# Designing an antibody Fv against aspartyl-tRNA synthetase

The target is aspartyl-tRNA synthetase from Nautiliaceae.

Target sequence: MNKLPLINLKKNDVFKIVDFDDSCKNLKQRLIDLGIAKNQMGQVINKSLFGPIEIDIDGRKIAIGRGMAKKIFVKKFECPLF

Starting design, numbered sequentially along each chain: VH: QVQLVQSGAEVKKPGASVKVSCKASGYTSRFSTANWVRQAPRQGLEWMGMIYIISGDTRYAQKFKDRVTMTRDTSTSTVYMELSSLRSEDTAVYYCARGFFDPNTGTFKAYWGQGTLVTVSS VL: DIVMTQTPLSLSVTPGQPASISCRSSESLLHSDGLNLLYWYLHKPGQPPQLLIYLASNRFSGVPDRFSGSGSGTDFTLKISRVEAEDVGVYYCMQSFKDPPTFGGGTKVEIK

Predicted complex (target, then binder):
Amino acid sequence: MNKLPLINLKKNDVFKIVDFDDSCKNLKQRLIDLGIAKNQMGQVINKSLFGPIEIDIDGRKIAIGRGMAKKIFVKKFECPLF
Amino acid sequence: QVQLVQSGAEVKKPGASVKVSCKASGYTSRFSTANWVRQAPRQGLEWMGMIYIISGDTRYAQKFKDRVTMTRDTSTSTVYMELSSLRSEDTAVYYCARGFFDPNTGTFKAYWGQGTLVTVSS
Amino acid sequence: DIVMTQTPLSLSVTPGQPASISCRSSESLLHSDGLNLLYWYLHKPGQPPQLLIYLASNRFSGVPDRFSGSGSGTDFTLKISRVEAEDVGVYYCMQSFKDPPTFGGGTKVEIK
């Protein structure tokens, strides 16, 4: 599976955080403040055209700005229905 | 270990509605979906629709779209399927089924309820 | 809707002998990522259906290794290398490639 930016996911997509854009040190502090780290599982709860992306990560709902969502890399999972 | 326990059998008249519940016990992933599959007497399996547990979004088979409603109550770990305007051909066993992929172990998890017989007769 | 055609409709097998069930889809189930979105279920008398094989060839947890799935695109096969009495029931293939997910008509397996 190829990694992609979080911004590219759709509502209800399930993902694992795998990498971050290392070029921005302010990103690291914002991730720490939000409790976001590699290997966490998440799901996209809501995604509108213009607002932040709402995700559920480890049972917590977090709003992620679209600029930050471009710098968080994930693996998307295709879950079997049942 | 996870178990899915469904509500009991029901007998309904044509035109009525039925609401079947399915409660999960034990640990389940918050990323699971819940699906409803039915089997009419001497027939195969038929998918009716699904609900995403966290978001509450639903997808319904076109055949049922105007008559089915699926909901969840995350506080009780319970999902519901309501089928309205019942006909005799809706007589079937109704199953809830939940699945998810666990990326940490690389394995799929799947759970089925025991089934709920709904009989529609005049 | 994608039509799933199973053959045979029924099988009567001497215990210990192999069995093979075919599933053919009206459209390819091969996703662009190389996965075939095809599943096999067993519905034993008096029990809910149980998953045997997911994504065409992966055995679900707890499924004996005498069960194997193969195939790609439109043609899929479930094999049981040595049929046992506990394997009696109706076997279904199911696709999740396109909405709605659809099941094959079933293959009844009996012991003679």
């Amino acid at each position: 599976m190829n990694k992609l930016p979080l911004i590219n996911l759709k509502k209800n997509d399930v993902f694992k955080i795998v990498d971050f854009d290392d070029s921005c040190k302010n990103l690291k502090q914002r991730l720490i403040d939000l409790g976001i780290a590699k290997n966490q599982m998440g799901q996209v709860i809501n995604k509108s055209l213009f607002g932040p992306i709402e995700i559920d990560i480890d049972g917590r709902k977090i709003a992620i700005g679209r600029g930050m969502a471009k710098k968080i890399f994930v693996k998307k999972f295709e879950c079997p229905l049942f | 270990q996870v178990q899915l326990v469904q509500s009991g059998a029901e007998v309904k008249k044509p035109g009525a509605s039925v609401k079947v519940s399915c409660k999960a016990s034990g640990y389940t992933s918050r990323f699971s979906t819940a699906n409803w599959v039915r089997q009419a007497p001497r027939q195969g399996l038929e998918w009716m629709g699904m609900i995403y547990i966290i978001s509450g979004d639903t997808r319904y088979a076109q055949k049922f779209k105007d008559r089915v409603t699926m909901t969840r109550d995350t506080s009780t770990s319970t999902v519901y399927m309501e089928l309205s305007s019942l006909r005799s051909e809706d007589t079937a066993v109704y199953y809830c089924a939940r699945g998810f992929f666990d990326p940490n172990t690389g394995t799929f998890k799947a759970y089925w309820g025991q089934g709920t017989l709904v009989t529609v007769s005049s | 809707d994608i039509v799933m055609t199973q053959t045979p409709l029924s099988l009567s097998v001497t215990p210990g002998q192999p069995a093979s069930i075919s599933c053919r889809s009206s459209e390819s189930l091969l996703h662009s990522d190389g996965l075939n979105l095809l599943y096999w279920y067993l519905h034993k008398p008096g029990q809910p259906p149980q998953l045997l094989i997911y994504l065409a060839s992966n055995r679900f947890s707890g499924v004996p290794d005498r069960f194997s799935g193969s195939g790609s695109g439109t043609d899929f096969t479930l094999k049981i290398s040595r049929v046992e009495a506990e394997d009696v029931g109706v076997y279904y293939c199911m696709q999740s490639f396109k909405d709605p997910p659809t099941f094959g008509g079933g293959t009844k397996v009996e012991i003679k």

Every structure and outcome here is computed rather than measured, with each verdict on binding drawn from a predicted score for the interface.

## 1. Heavy-chain Gly106→Glu

The substitution Gly106→Glu, in heavy-chain CDR3, is superior to the starting design by the score and becomes the running best. Glycine makes no lasting contact, whereas glutamate forms salt bridges with target Lys16 and Lys75 and rests against target Phe77. An acid suits this pair of lysines, but the pose also shifts and heavy-chain Phe108 gains contacts, so charge may be only part of the benefit.

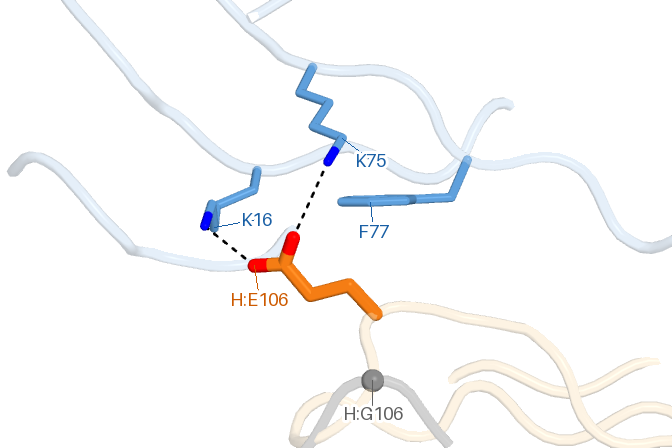
Heavy-chain Gly106→Glu beside target Lys16, Lys75 and Phe77, with the old residue gray, the new one orange and the target's residues blue. In every panel, a dashed line is a polar contact in that particular model; the description keeps to bonds found in a majority of the models.

## 2. Heavy-chain Arg30→Thr and Gly99→Leu

Together, heavy-chain Arg30→Thr and Gly99→Leu are inferior by the score, and both are dropped. Threonine gives up the CDR1 salt bridge to target Asp56. In CDR3, leucine presses against target Cys79, Pro80 and Leu81, a stretch that glycine only grazes, while light-chain Leu51 and Phe60 lose contact with that proline. Either the missing salt bridge or crowding by leucine could be responsible.

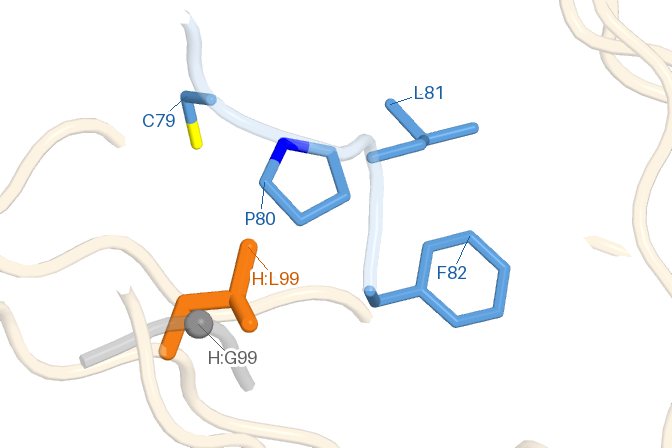
Heavy-chain Gly99→Leu with target Cys79, Pro80, Leu81 and Phe82.

## 3. Heavy-chain Glu106→Tyr

By the score, heavy-chain Glu106→Tyr is inferior to the running best. Tyrosine lies against target Lys16, Met41 and Phe77 but forfeits both salt bridges. In this design, the added packing apparently does not make up for the lost charge pairing, and glutamate stays.

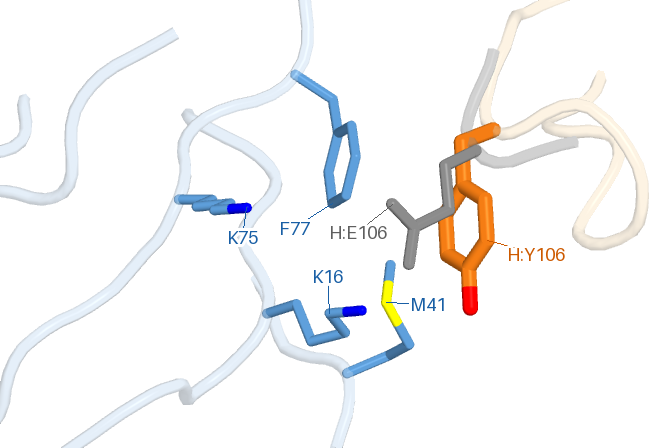
Heavy-chain Glu106→Tyr among target Lys16, Met41, Lys75 and Phe77.

## 4. Heavy-chain Phe101→Trp

Heavy-chain Phe101→Trp, in CDR3, proves inferior by the score and is set aside. Phenylalanine touches target Met41 and Phe77. Tryptophan keeps only the latter and adds a hydrogen bond to the backbone of target Glu78. The pose moves, and heavy-chain Glu106 and Phe108 both lose their packing against target Phe77, suggesting that the larger ring fits at its neighbours' expense.

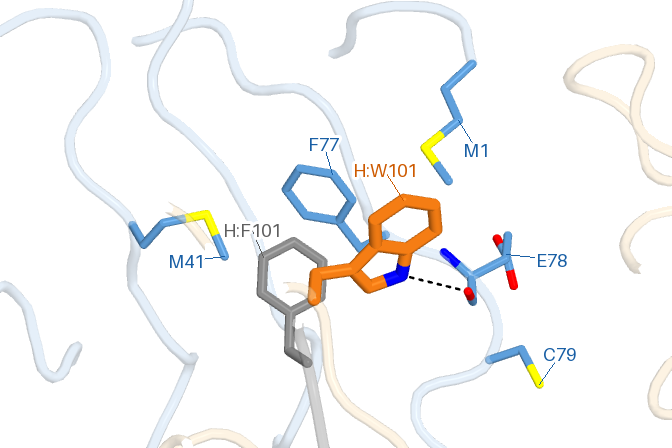
Heavy-chain Phe101→Trp near target Met41, Phe77, Glu78 and Cys79.

## 5. Heavy-chain Phe31→Tyr and Phe108→Trp

This step pairs heavy-chain Phe31→Tyr with Phe108→Trp, and the result is far superior by the score. Both enter the running best.

In CDR1, tyrosine preserves the ring's contacts with target Val14, Met41, Gly42 and Gln43 and adds a hydrogen bond to the Met41 backbone. In CDR3, tryptophan retains contact with target Val14, Phe77, Glu78 and Cys79, reaches Pro80, and hydrogen bonds to the backbone of Phe77 and Glu78. Each substitution adds polar bonding while keeping aromatic packing, a plausible source of the gain, although this step cannot divide the credit.

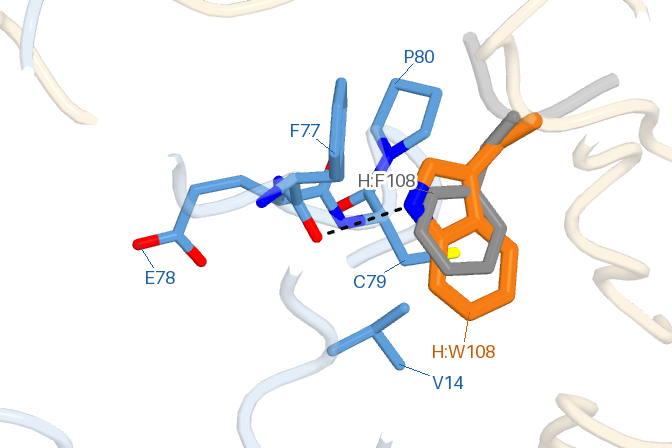
Heavy-chain Phe108→Trp with target Val14, Phe77, Glu78, Cys79 and Pro80.

## 6. Heavy-chain Ile54→Val

With Ile54→Val in heavy-chain CDR2, the design is superior by the score, and valine is carried forward. Both side chains touch target Asp56, so the visible differences lie nearby. Heavy-chain Tyr31 now hydrogen bonds to the side chain and backbone of target Asp56, and heavy-chain Arg30 reaches target Gly59. Removing one carbon may let CDR1 settle against this part of the target.

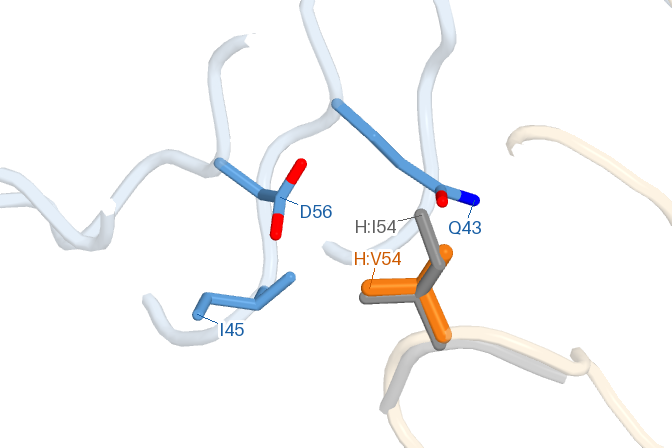
Heavy-chain Ile54→Val beside target Gln43, Ile45 and Asp56.

## 7. Heavy-chain Tyr31→Asn and Arg98→Tyr

Combining heavy-chain Tyr31→Asn and Arg98→Tyr gives a design far inferior by the score, so neither is kept. Asparagine touches only target Val14, losing the ring's other packing and the hydrogen bonds to target Asp56 and Asp58. Position 98, at the base of CDR3, scarcely meets target Leu81 with either residue. The losses at position 31 are a likely cause, but they do not clear the other substitution.

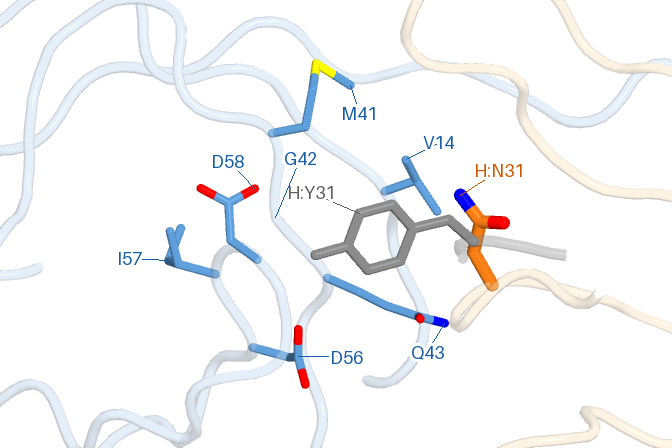
Heavy-chain Tyr31→Asn with target Val14, Met41, Gly42, Gln43, Asp56 and Asp58.

## 8. Heavy-chain Tyr52→Phe

Heavy-chain Tyr52→Phe leaves the score essentially unchanged. Either ring at this CDR2 position sits against target Asn12, so the hydroxyl seems to contribute little. The running best retains tyrosine.

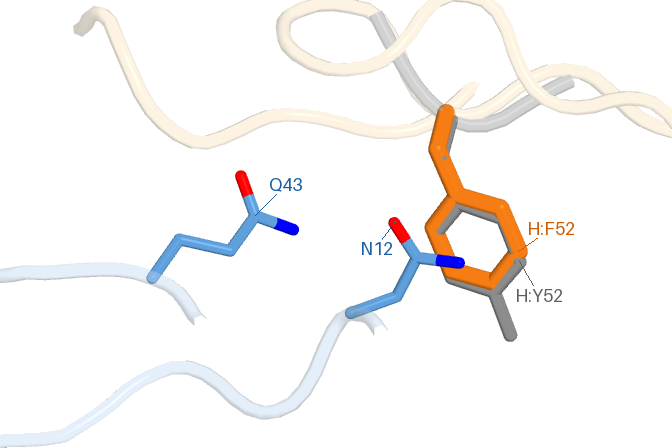
Heavy-chain Tyr52→Phe near target Asn12 and Gln43.

## 9. Heavy-chain Val54→Gln and light-chain Ser96→Lys

The pairing of heavy-chain Val54→Gln with light-chain Ser96→Lys is far inferior by the score and is discarded. Glutamine contacts target Gln43 and Ile45 and hydrogen bonds to Asp56. However, heavy-chain Tyr31 loses its bond to that aspartate's backbone, and heavy-chain Arg30 leaves target Asp58 and Gly59. In light-chain CDR3, lysine rests against target Phe82 without serine's hydrogen bond to its backbone. Both longer side chains may disturb existing bonds, and their effects cannot be separated here.

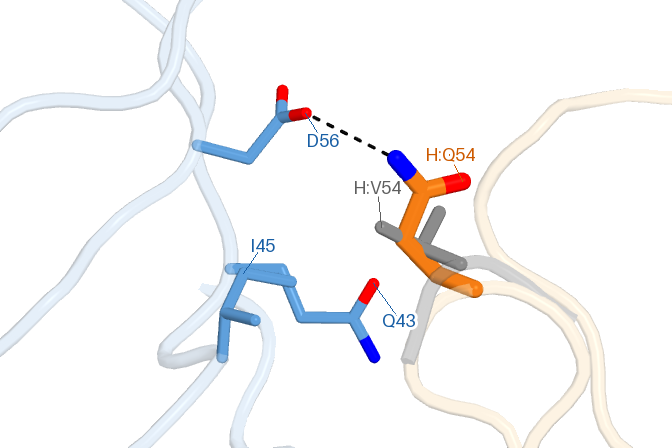
Heavy-chain Val54→Gln with target Gln43, Ile45 and Asp56.

## 10. Heavy-chain Asn35→Ile and light-chain Tyr54→Ile

Made together, heavy-chain Asn35→Ile in CDR1 and light-chain Tyr54→Ile in the framework are inferior by the score, and the running best stands. The two positions keep their respective partners, target Phe82 and Pro80. Yet the pocket around Phe82 rearranges: heavy-chain Trp47 and Met50 gain interactions with it, heavy-chain Val37 and Trp112 lose theirs, and light-chain Tyr41 loses its hydrogen bond. Poorer seating of this terminal residue is one possible explanation, and losing the ring beside the proline is another.

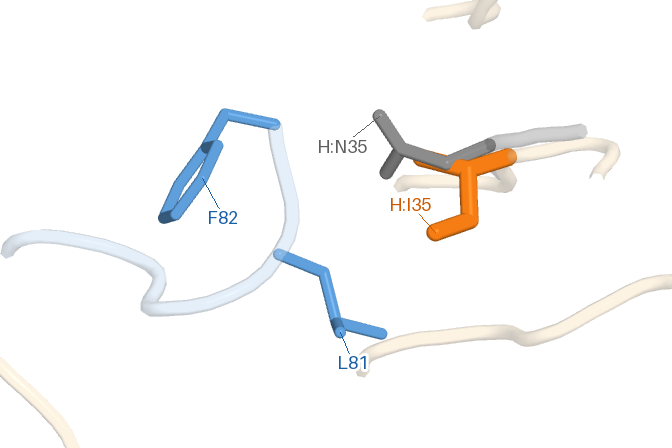
Heavy-chain Asn35→Ile beside target Leu81 and Phe82.

## 11. Light-chain Tyr54→Arg

On its own, light-chain Tyr54→Arg is inferior by the score and is not adopted. Arginine fails to maintain tyrosine's contact with target Pro80. Light-chain Leu51 also parts from target Leu81, and light-chain Ser96 loses its bond to the target Phe82 backbone. Aromatic rings often pack well against proline, which may explain why tyrosine is preferred here.

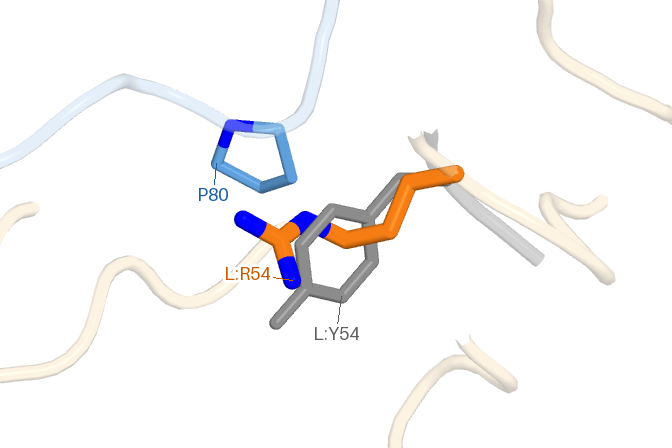
Light-chain Tyr54→Arg with target Pro80.

## 12. Heavy-chain Arg98→Ser

Heavy-chain Arg98→Ser is far inferior by the score, so arginine remains. Both residues merely brush target Leu81, and the contacts do not explain the result. Arginine might support the shape of CDR3 from within the antibody, in which case its removal could also have mattered in step 7.

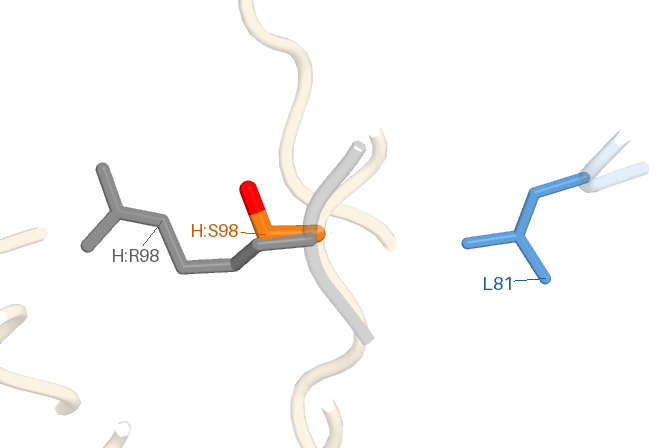
Heavy-chain Arg98→Ser near target Leu81.

## 13. Heavy-chain Glu106→Tyr

Applied to the present running best, heavy-chain Glu106→Tyr comes out about level by the score, and glutamate is kept. As in step 3, tyrosine contacts target Lys16, Met41 and Phe77 and gives up the salt bridges. The design has since changed at heavy-chain positions 31, 54 and 108, which may make it less dependent on that charge pairing. A substitution's cost can depend on the rest of the interface.

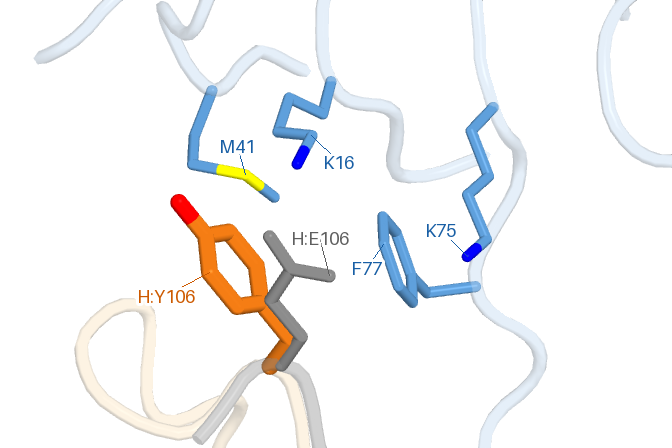
Heavy-chain Glu106→Tyr with target Lys16, Met41, Lys75 and Phe77.

## 14. Heavy-chain Asn104→Asp

The score is about the same after heavy-chain Asn104→Asp, and asparagine stays. Neither residue holds a contact with the target from this CDR3 position, so the new charge presumably has no partner to attract or repel.

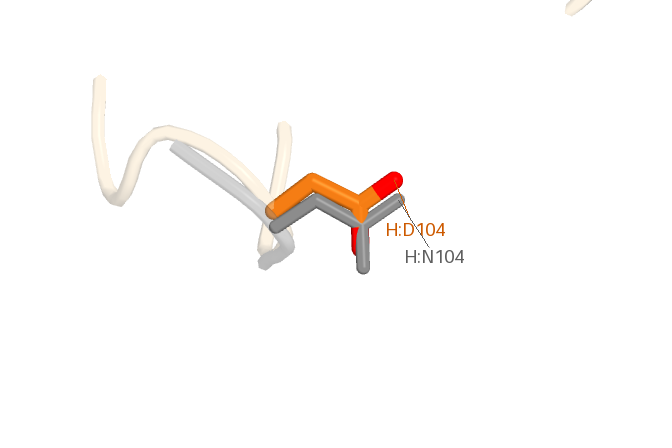
Heavy-chain Asn104→Asp, with no target residue close enough to be drawn.

## 15. Heavy-chain Tyr31→Phe

The reversion heavy-chain Tyr31→Phe is far inferior by the score, and tyrosine is retained. Phenylalanine still covers target Val14, Met41, Gly42 and Gln43, but the hydrogen bonds to target Asp56 and Asp58 disappear. Heavy-chain Arg30 also loses contact with target Asp58 and Gly59. This step isolates the hydroxyl, which matters greatly to predicted binding in this design, unlike the one removed in step 8.

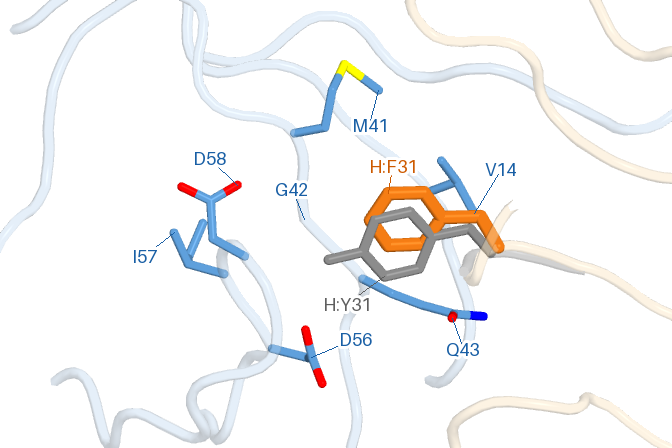
Heavy-chain Tyr31→Phe among target Val14, Met41, Gly42, Gln43, Asp56 and Asp58.

## The final design

The overall best is the design from step 6, carrying heavy-chain Phe31→Tyr, Ile54→Val, Gly106→Glu and Phe108→Trp. It is far superior to the start by the score, and its interface is predicted with confidence.

Final sequence: VH: QVQLVQSGAEVKKPGASVKVSCKASGYTSRYSTANWVRQAPRQGLEWMGMIYIVSGDTRYAQKFKDRVTMTRDTSTSTVYMELSSLRSEDTAVYYCARGFFDPNTETWKAYWGQGTLVTVSS VL: DIVMTQTPLSLSVTPGQPASISCRSSESLLHSDGLNLLYWYLHKPGQPPQLLIYLASNRFSGVPDRFSGSGSGTDFTLKISRVEAEDVGVYYCMQSFKDPPTFGGGTKVEIK

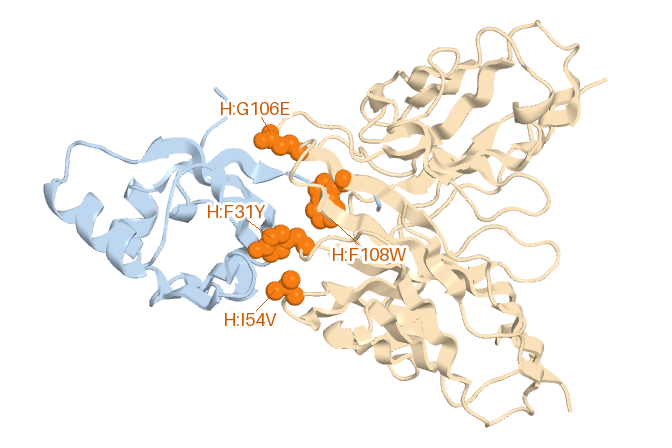
The whole final complex, with the target pale blue, the binder pale orange and the side chains that differ from the start as orange spheres.

## What this target wants from a binder

The predictions favor aromatic side chains that both pack and hydrogen bond. The clearest case is heavy-chain Tyr31, which bonds to target Asp56 and Asp58, accompanied by heavy-chain Arg30 for a salt bridge and a compact valine at heavy-chain 54. Heavy-chain Trp108 plays a similar part along target Phe77 to Pro80, though it is never tested alone. Heavy-chain 101 prefers phenylalanine to tryptophan. Glutamate at heavy-chain 106 suits target Lys16 and Lys75, with tyrosine comparable in the final background.

At the target's C-terminus, the models favor light-chain Tyr54 against target Pro80. They hold target Phe82 in a largely hydrophobic pocket between the chains, with light-chain Tyr41 and Ser96 bonding to its backbone.

The predictions argue against removing the hydroxyl of heavy-chain Tyr31 or replacing heavy-chain Arg98, despite its minimal contact. Paired substitutions also suggest, less firmly, avoiding longer side chains at heavy-chain 54 and 99 and light-chain 96, where new contacts come with the loss of established ones.